Supplementary Note: Mutational analysis of a computed 65-residue minibinder against a fimbrial protein from Massilia

The target was a fimbrial protein from the bacterium Massilia; fimbriae are hair-like surface appendages that many bacteria use for attachment. The chain shown may be one domain of the full protein. All structures and outcomes described here were computed, and no binding was measured.

Target sequence: MKNLRPTKLLRPLAVQLGITCCAVMLPASASAANFYSGAHCVPVNGTPVYVDGMVQNASTTSELRVNCPVITDGTRGLEKAGVRVIDYSAASNVFCTLISRSSAARAYAAPRIESSGRGGAQNLDSVGVNGGGAGYRTYFNCVIPRKAPTEQSSGIEAYFALEPL

The site on the target was formed mainly by strands, with neighbouring loops. It combined an alanine-rich edge (A104, A105, A107, A109, A110) with several arginines (R65, R101, R106, R112, R137) and a patch containing F95, T97, I99, Y139 and N141. The binder was a small fold of helices and three strands. Each mutant was built on the best design up to that point, called the reference, and compared with it.

Starting binder, the first reference: SKDDFLDVIQQEYGWDEFVEYVRRLAEESEDGEVYFNYEKEDDGYDYRLYFDENDNLVIDRVRRQ

The first mutant carried D16S, on helix 2 of the binder. The aspartate packed against target residues F95 and R112 and formed a salt bridge with R112. Predicted affinity was much higher for the mutant, which became the reference. S16 still packed on F95 and R112 and hydrogen-bonded to R112. The pose shifted, binder E17 gained a salt bridge with target R65, and W15 lost its packing on T97. The new salt bridge may have helped, but the contacts do not settle why losing the one at position 16 was favorable.

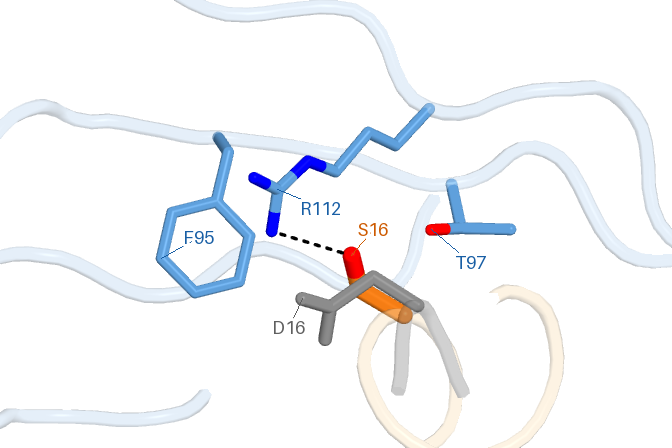
Close-up of D16S, with the old side chain in gray, the new one in orange and target residues F95, T97 and R112 in blue. Each close-up shows one of several predicted models, with close polar atoms joined by dashes; the text follows the consensus of the predictions, so the two can differ.

W15L was tested next, also on helix 2. The tryptophan packed on target I99, A109 and N141. The mutant came out far behind in the prediction, and the reference stayed. L15 kept I99 and N141 but lost A109, while S16 exchanged its hydrogen bond to R112 for one to T97 and binder V58 packed on R106. A likely reason is that leucine, smaller and not aromatic, filled this patch less completely.

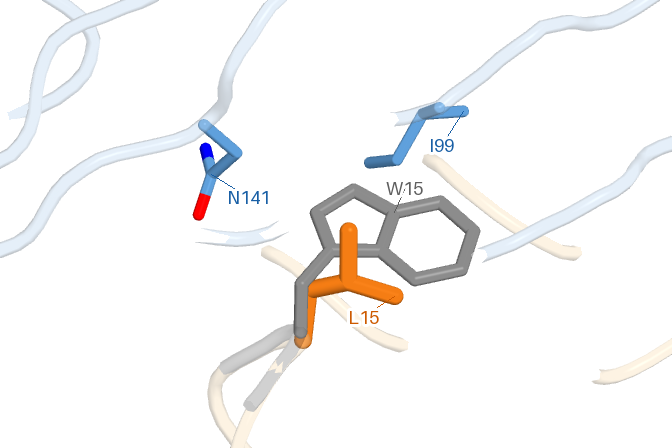
Close-up of W15L, with the old binder laid onto the new pose and target residues I99 and N141 drawn.

The mutation D4I changed a helix 1 aspartate that formed a salt bridge with target R101. By the model, the mutant was far less likely to bind, and it was not adopted. No reliable pose was obtained, so new contacts cannot be described. Isoleucine has no charge to offer the arginine, which probably contributed.

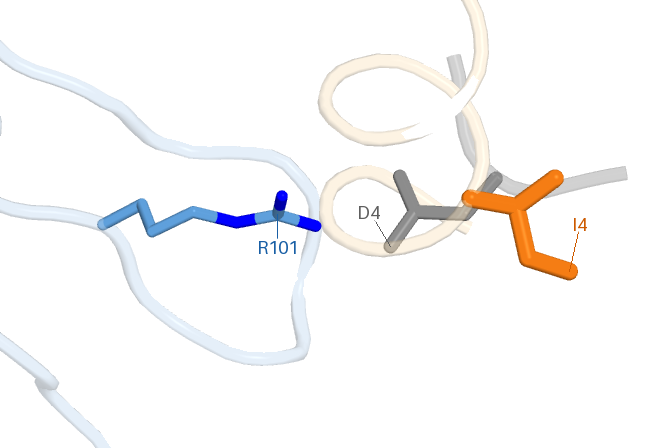
Close-up of D4I, with the variant laid onto the earlier design's pose and target residue R101 drawn.

S16Q returned to helix 2, where the serine packed on target F95 and R112 and hydrogen-bonded to R112. Predicted affinity was lower, and the serine was retained. Q16 reached T97 and the backbone of N141 through hydrogen bonds and still packed on R112, but its contact with F95 and its hydrogen bond to R112 were gone. Binder Q10 also gained a hydrogen bond to Y139. The contact count alone does not explain the loss; the larger polar side chain may simply have fitted less well beside F95.

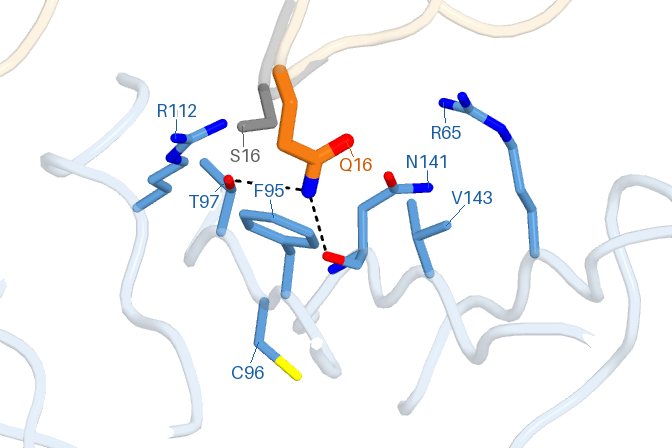
Close-up of S16Q, with target residues R65, F95, C96, T97, R112, N141 and V143 drawn.

D4Y tested an aromatic residue at the helix 1 position whose aspartate paired with target R101. The mutant fell far behind the reference in the prediction and was set aside. Again the model gave no dependable pose. Tyrosine can form hydrogen bonds but is normally uncharged, so the loss of the salt bridge is a plausible cause, as it was for isoleucine.

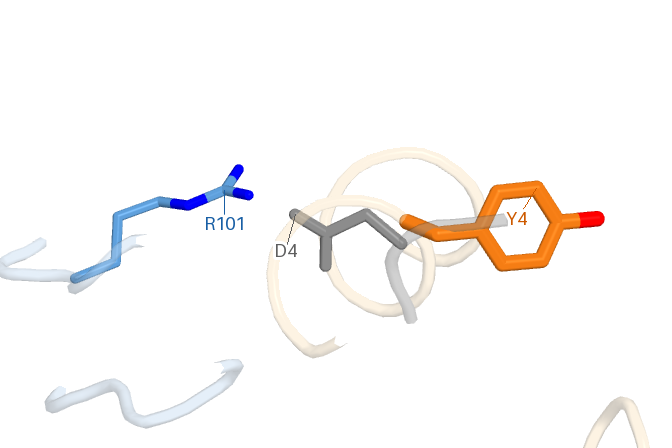
Close-up of D4Y, with the variant laid onto the earlier design's pose and target residue R101 drawn.

L57M lay on strand 3 of the binder, where the leucine's backbone hydrogen-bonded to the backbone of target A109. Predicted affinity was essentially unchanged, and L57 was kept. M57 preserved the backbone pairing and also packed on A109. Both side chains are nonpolar and similar in size, which probably explains the small effect.

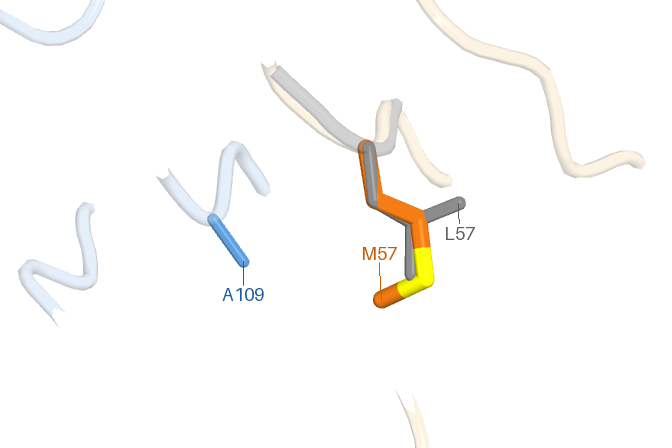
Close-up of L57M, with target residue A109 drawn.

L57E placed a charged residue at the same strand position, again replacing the leucine paired with target A109 through its backbone. The model rated this mutant far less likely to bind, and the reference was unchanged. The predicted complex was too uncertain for its contacts to be read. Since methionine was tolerated here, the charge and polarity of glutamate are the likelier problem, next to alanines that offer it no partner.

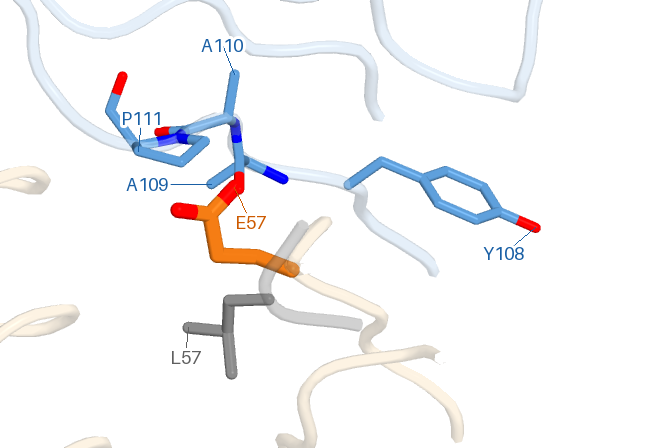
Close-up of L57E, with the variant laid onto the earlier design's pose and target residues Y108, A109, A110 and P111 drawn.

In D7E, the helix 1 aspartate that formed a salt bridge with target R101 was lengthened while its charge was kept. The mutant came out behind in the prediction, so D7 remained. The pose shifted and E7 held no lasting contact with the target, although Q10 gained a hydrogen bond to Y139. With the charge unchanged, the extra length is the probable cause.

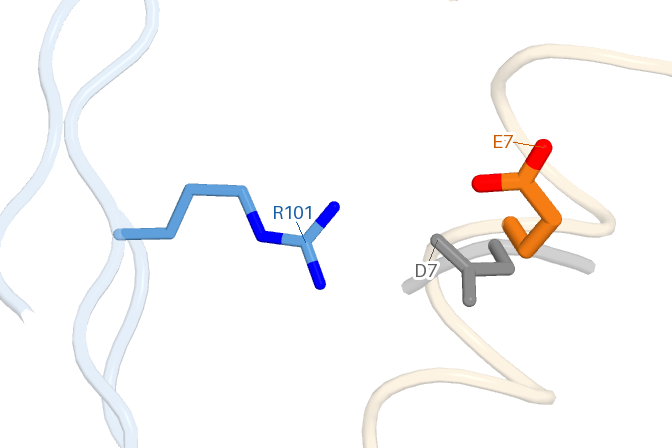
Close-up of D7E, with target residue R101 drawn.

Q10E altered another helix 1 residue; the glutamine packed on target V44. This mutant came out ahead in the prediction and replaced the reference. E10 hydrogen-bonded to N67 and Y139 and packed on Y139, and binder W15 regained its packing on T97. The acidic side chain probably suited this polar pocket, which also lies near R101.

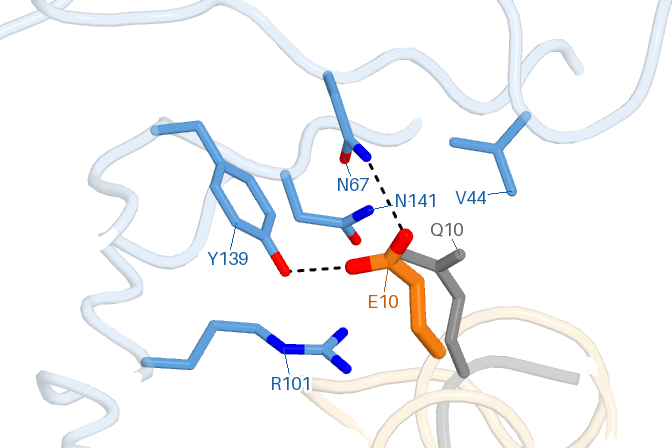
Close-up of Q10E, with target residues V44, N67, R101, Y139 and N141 drawn.

D52Y changed a strand 2 residue of the binder that hydrogen-bonded to target N130. Predicted affinity was lower, and the mutation was not carried forward. Y52 made no lasting contact with the target; the pose shifted and binder N54 packed on V127 instead. Loss of the hydrogen bond to N130 may account for part of the decline.

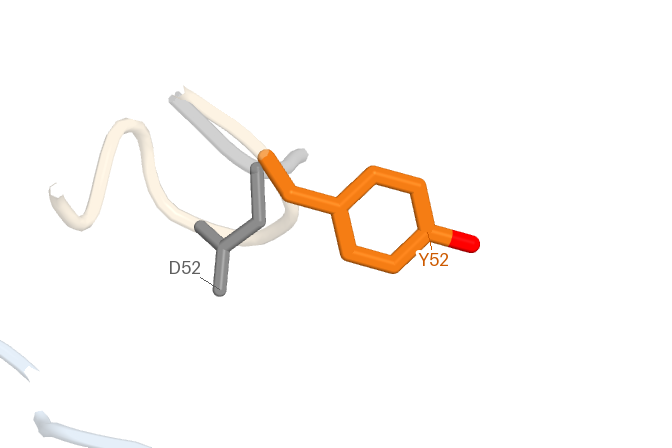
Close-up of D52Y, with the old binder laid onto the new pose and no target residue close enough to be drawn.

L6M affected the helix 1 leucine that packed on target R101 and A107. The model saw almost no difference, and L6 was retained. M6 kept both contacts and added packing on R106. Exchanging one flexible nonpolar side chain for another of similar size appears to have been neutral here.

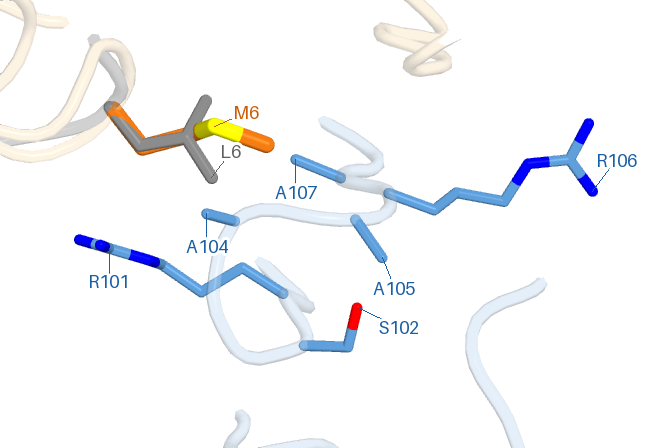
Close-up of L6M, with target residues R101, S102, A104, A105, R106 and A107 drawn.

I59M lay on strand 3, where the isoleucine packed on target A107 and its backbone hydrogen-bonded to the backbone of the same residue. The mutant was far less likely to bind, by the model, and I59 stayed. No trustworthy pose was available. Methionine is also nonpolar, so polarity is not the issue; its longer, unbranched shape may have suited this strand less.

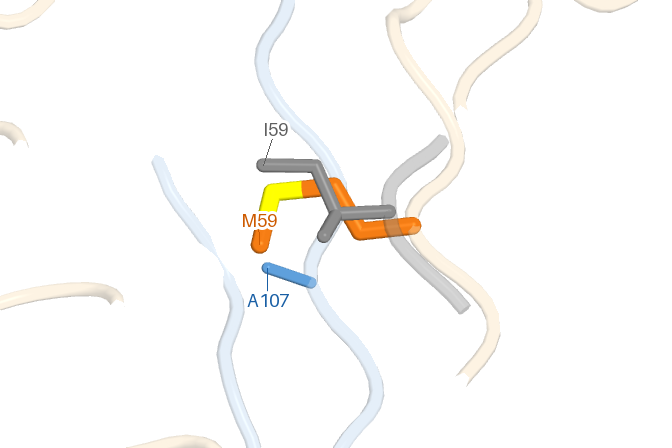
Close-up of I59M, with the variant laid onto the earlier design's pose and target residue A107 drawn.

K2L replaced a lysine near the start of helix 1 that had no steady contact with the target. Predicted affinity was higher, and the mutant became the reference. L2 packed on A104, A105 and R106. The pose shifted: binder D3 formed salt bridges with R101 and R137, D4 lost its own with R101, and I59 no longer packed on A107. The gain is consistent with a nonpolar residue meeting the alanines and with the removal of a positive charge near arginines.

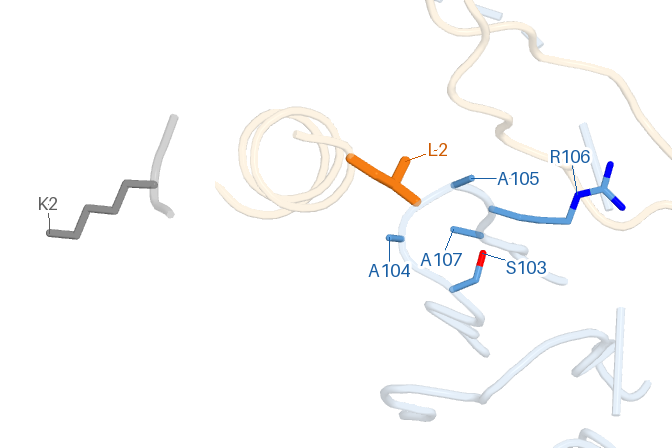
Close-up of K2L, with the old binder laid onto the new pose and target residues S103, A104, A105, R106 and A107 drawn.

V8K was made on helix 1, at a valine without a steady target contact in the reference. The mutant ranked far behind in the prediction and was not adopted. Its pose could not be assigned with confidence. A long, positively charged side chain in place of a small nonpolar one probably disturbed its surroundings, but the contacts cannot show how.

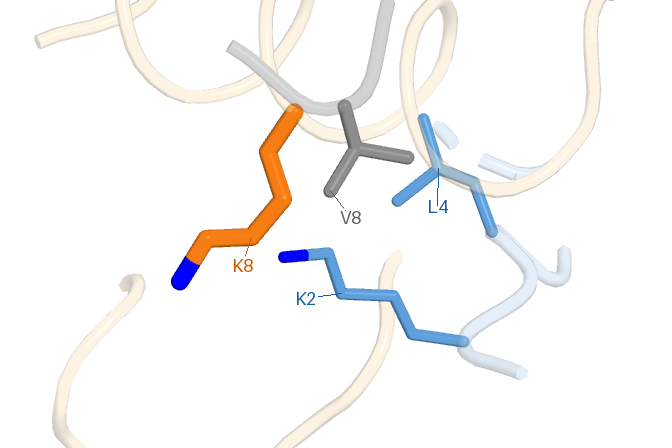
Close-up of V8K, with the variant laid onto the earlier design's pose and target residues K2 and L4 drawn.

E10Q restored glutamine at position 10, now alongside L2 and S16. The glutamate hydrogen-bonded to target N67 and Y139, packed on Y139 and formed a salt bridge with R101. Predicted affinity was lower, and E10 was kept. Q10 packed on V44 and held only the hydrogen bond to N67. W15 gained a hydrogen bond to Y139 but lost T97, D60 packed on R106, L2 lost A105, and the backbone pairing of R61 with A105 disappeared. Loss of the negative charge facing R101 is a likely contributor.

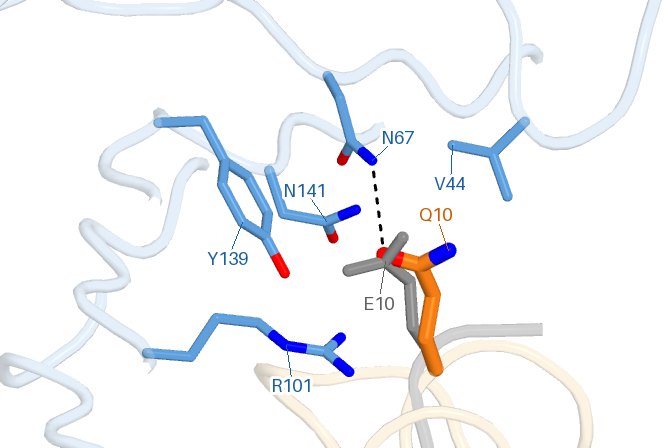
Close-up of E10Q, with target residues V44, N67, R101, Y139 and N141 drawn.

F51I concerned a strand 2 phenylalanine of the binder with no steady target contact. The model placed the mutant far below the reference, which was retained. No confident pose emerged. Because F51 did not touch the target, its role may have been to support the binder's own fold, which the smaller, non-aromatic isoleucine would do less well; the contacts cannot confirm this.

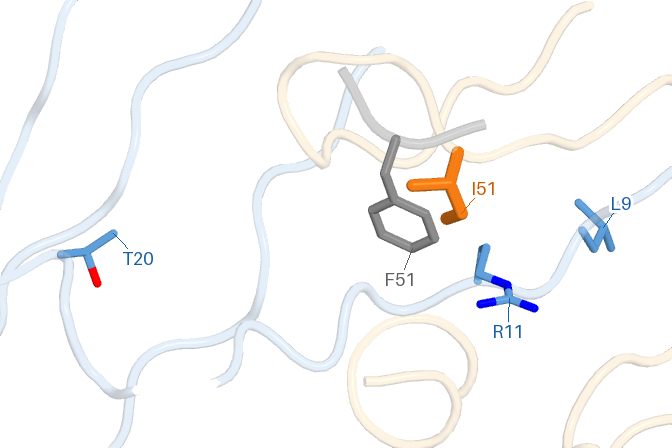
Close-up of F51I, with target residues L9, R11 and T20 drawn.

The best design overall was therefore the starting binder carrying K2L/Q10E/D16S, with a much higher predicted affinity than the start.

Final binder: SLDDFLDVIEQEYGWSEFVEYVRRLAEESEDGEVYFNYEKEDDGYDYRLYFDENDNLVIDRVRRQ

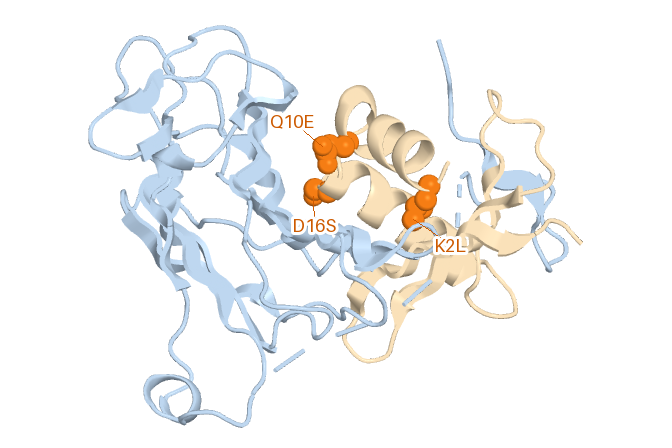
The whole final complex, with the target in pale blue, the binder in pale orange and the side chains that differ from the start as orange spheres.

Taken together, the predictions favor a binder that meets the target's arginines with well-placed acids. In the final model, D3, D7 and E10 all formed salt bridges with R101. Position 7 favored aspartate over the longer glutamate, whereas position 10 favored glutamate over glutamine in both backgrounds tested. Position 4 did not accept isoleucine or tyrosine, although both were tested before K2L, when D4 itself held R101. Beside the alanines, nonpolar residues are preferred: leucine at position 2, leucine or methionine at 6 and 57, and isoleucine rather than methionine at 59. The backbones of L57, I59 and R61 paired with A109, A107 and A105, so the strand carrying them deserves protection. Position 15 calls for a large aromatic side chain against T97, I99, A109 and N141, and position 16 for a small polar one, serine having ranked above both aspartate and glutamine. The predictions advise against a charge at position 57, lysine at position 8, tyrosine at position 52 and loss of the phenylalanine at position 51, even though neither V8 nor F51 steadily touched the target when tested.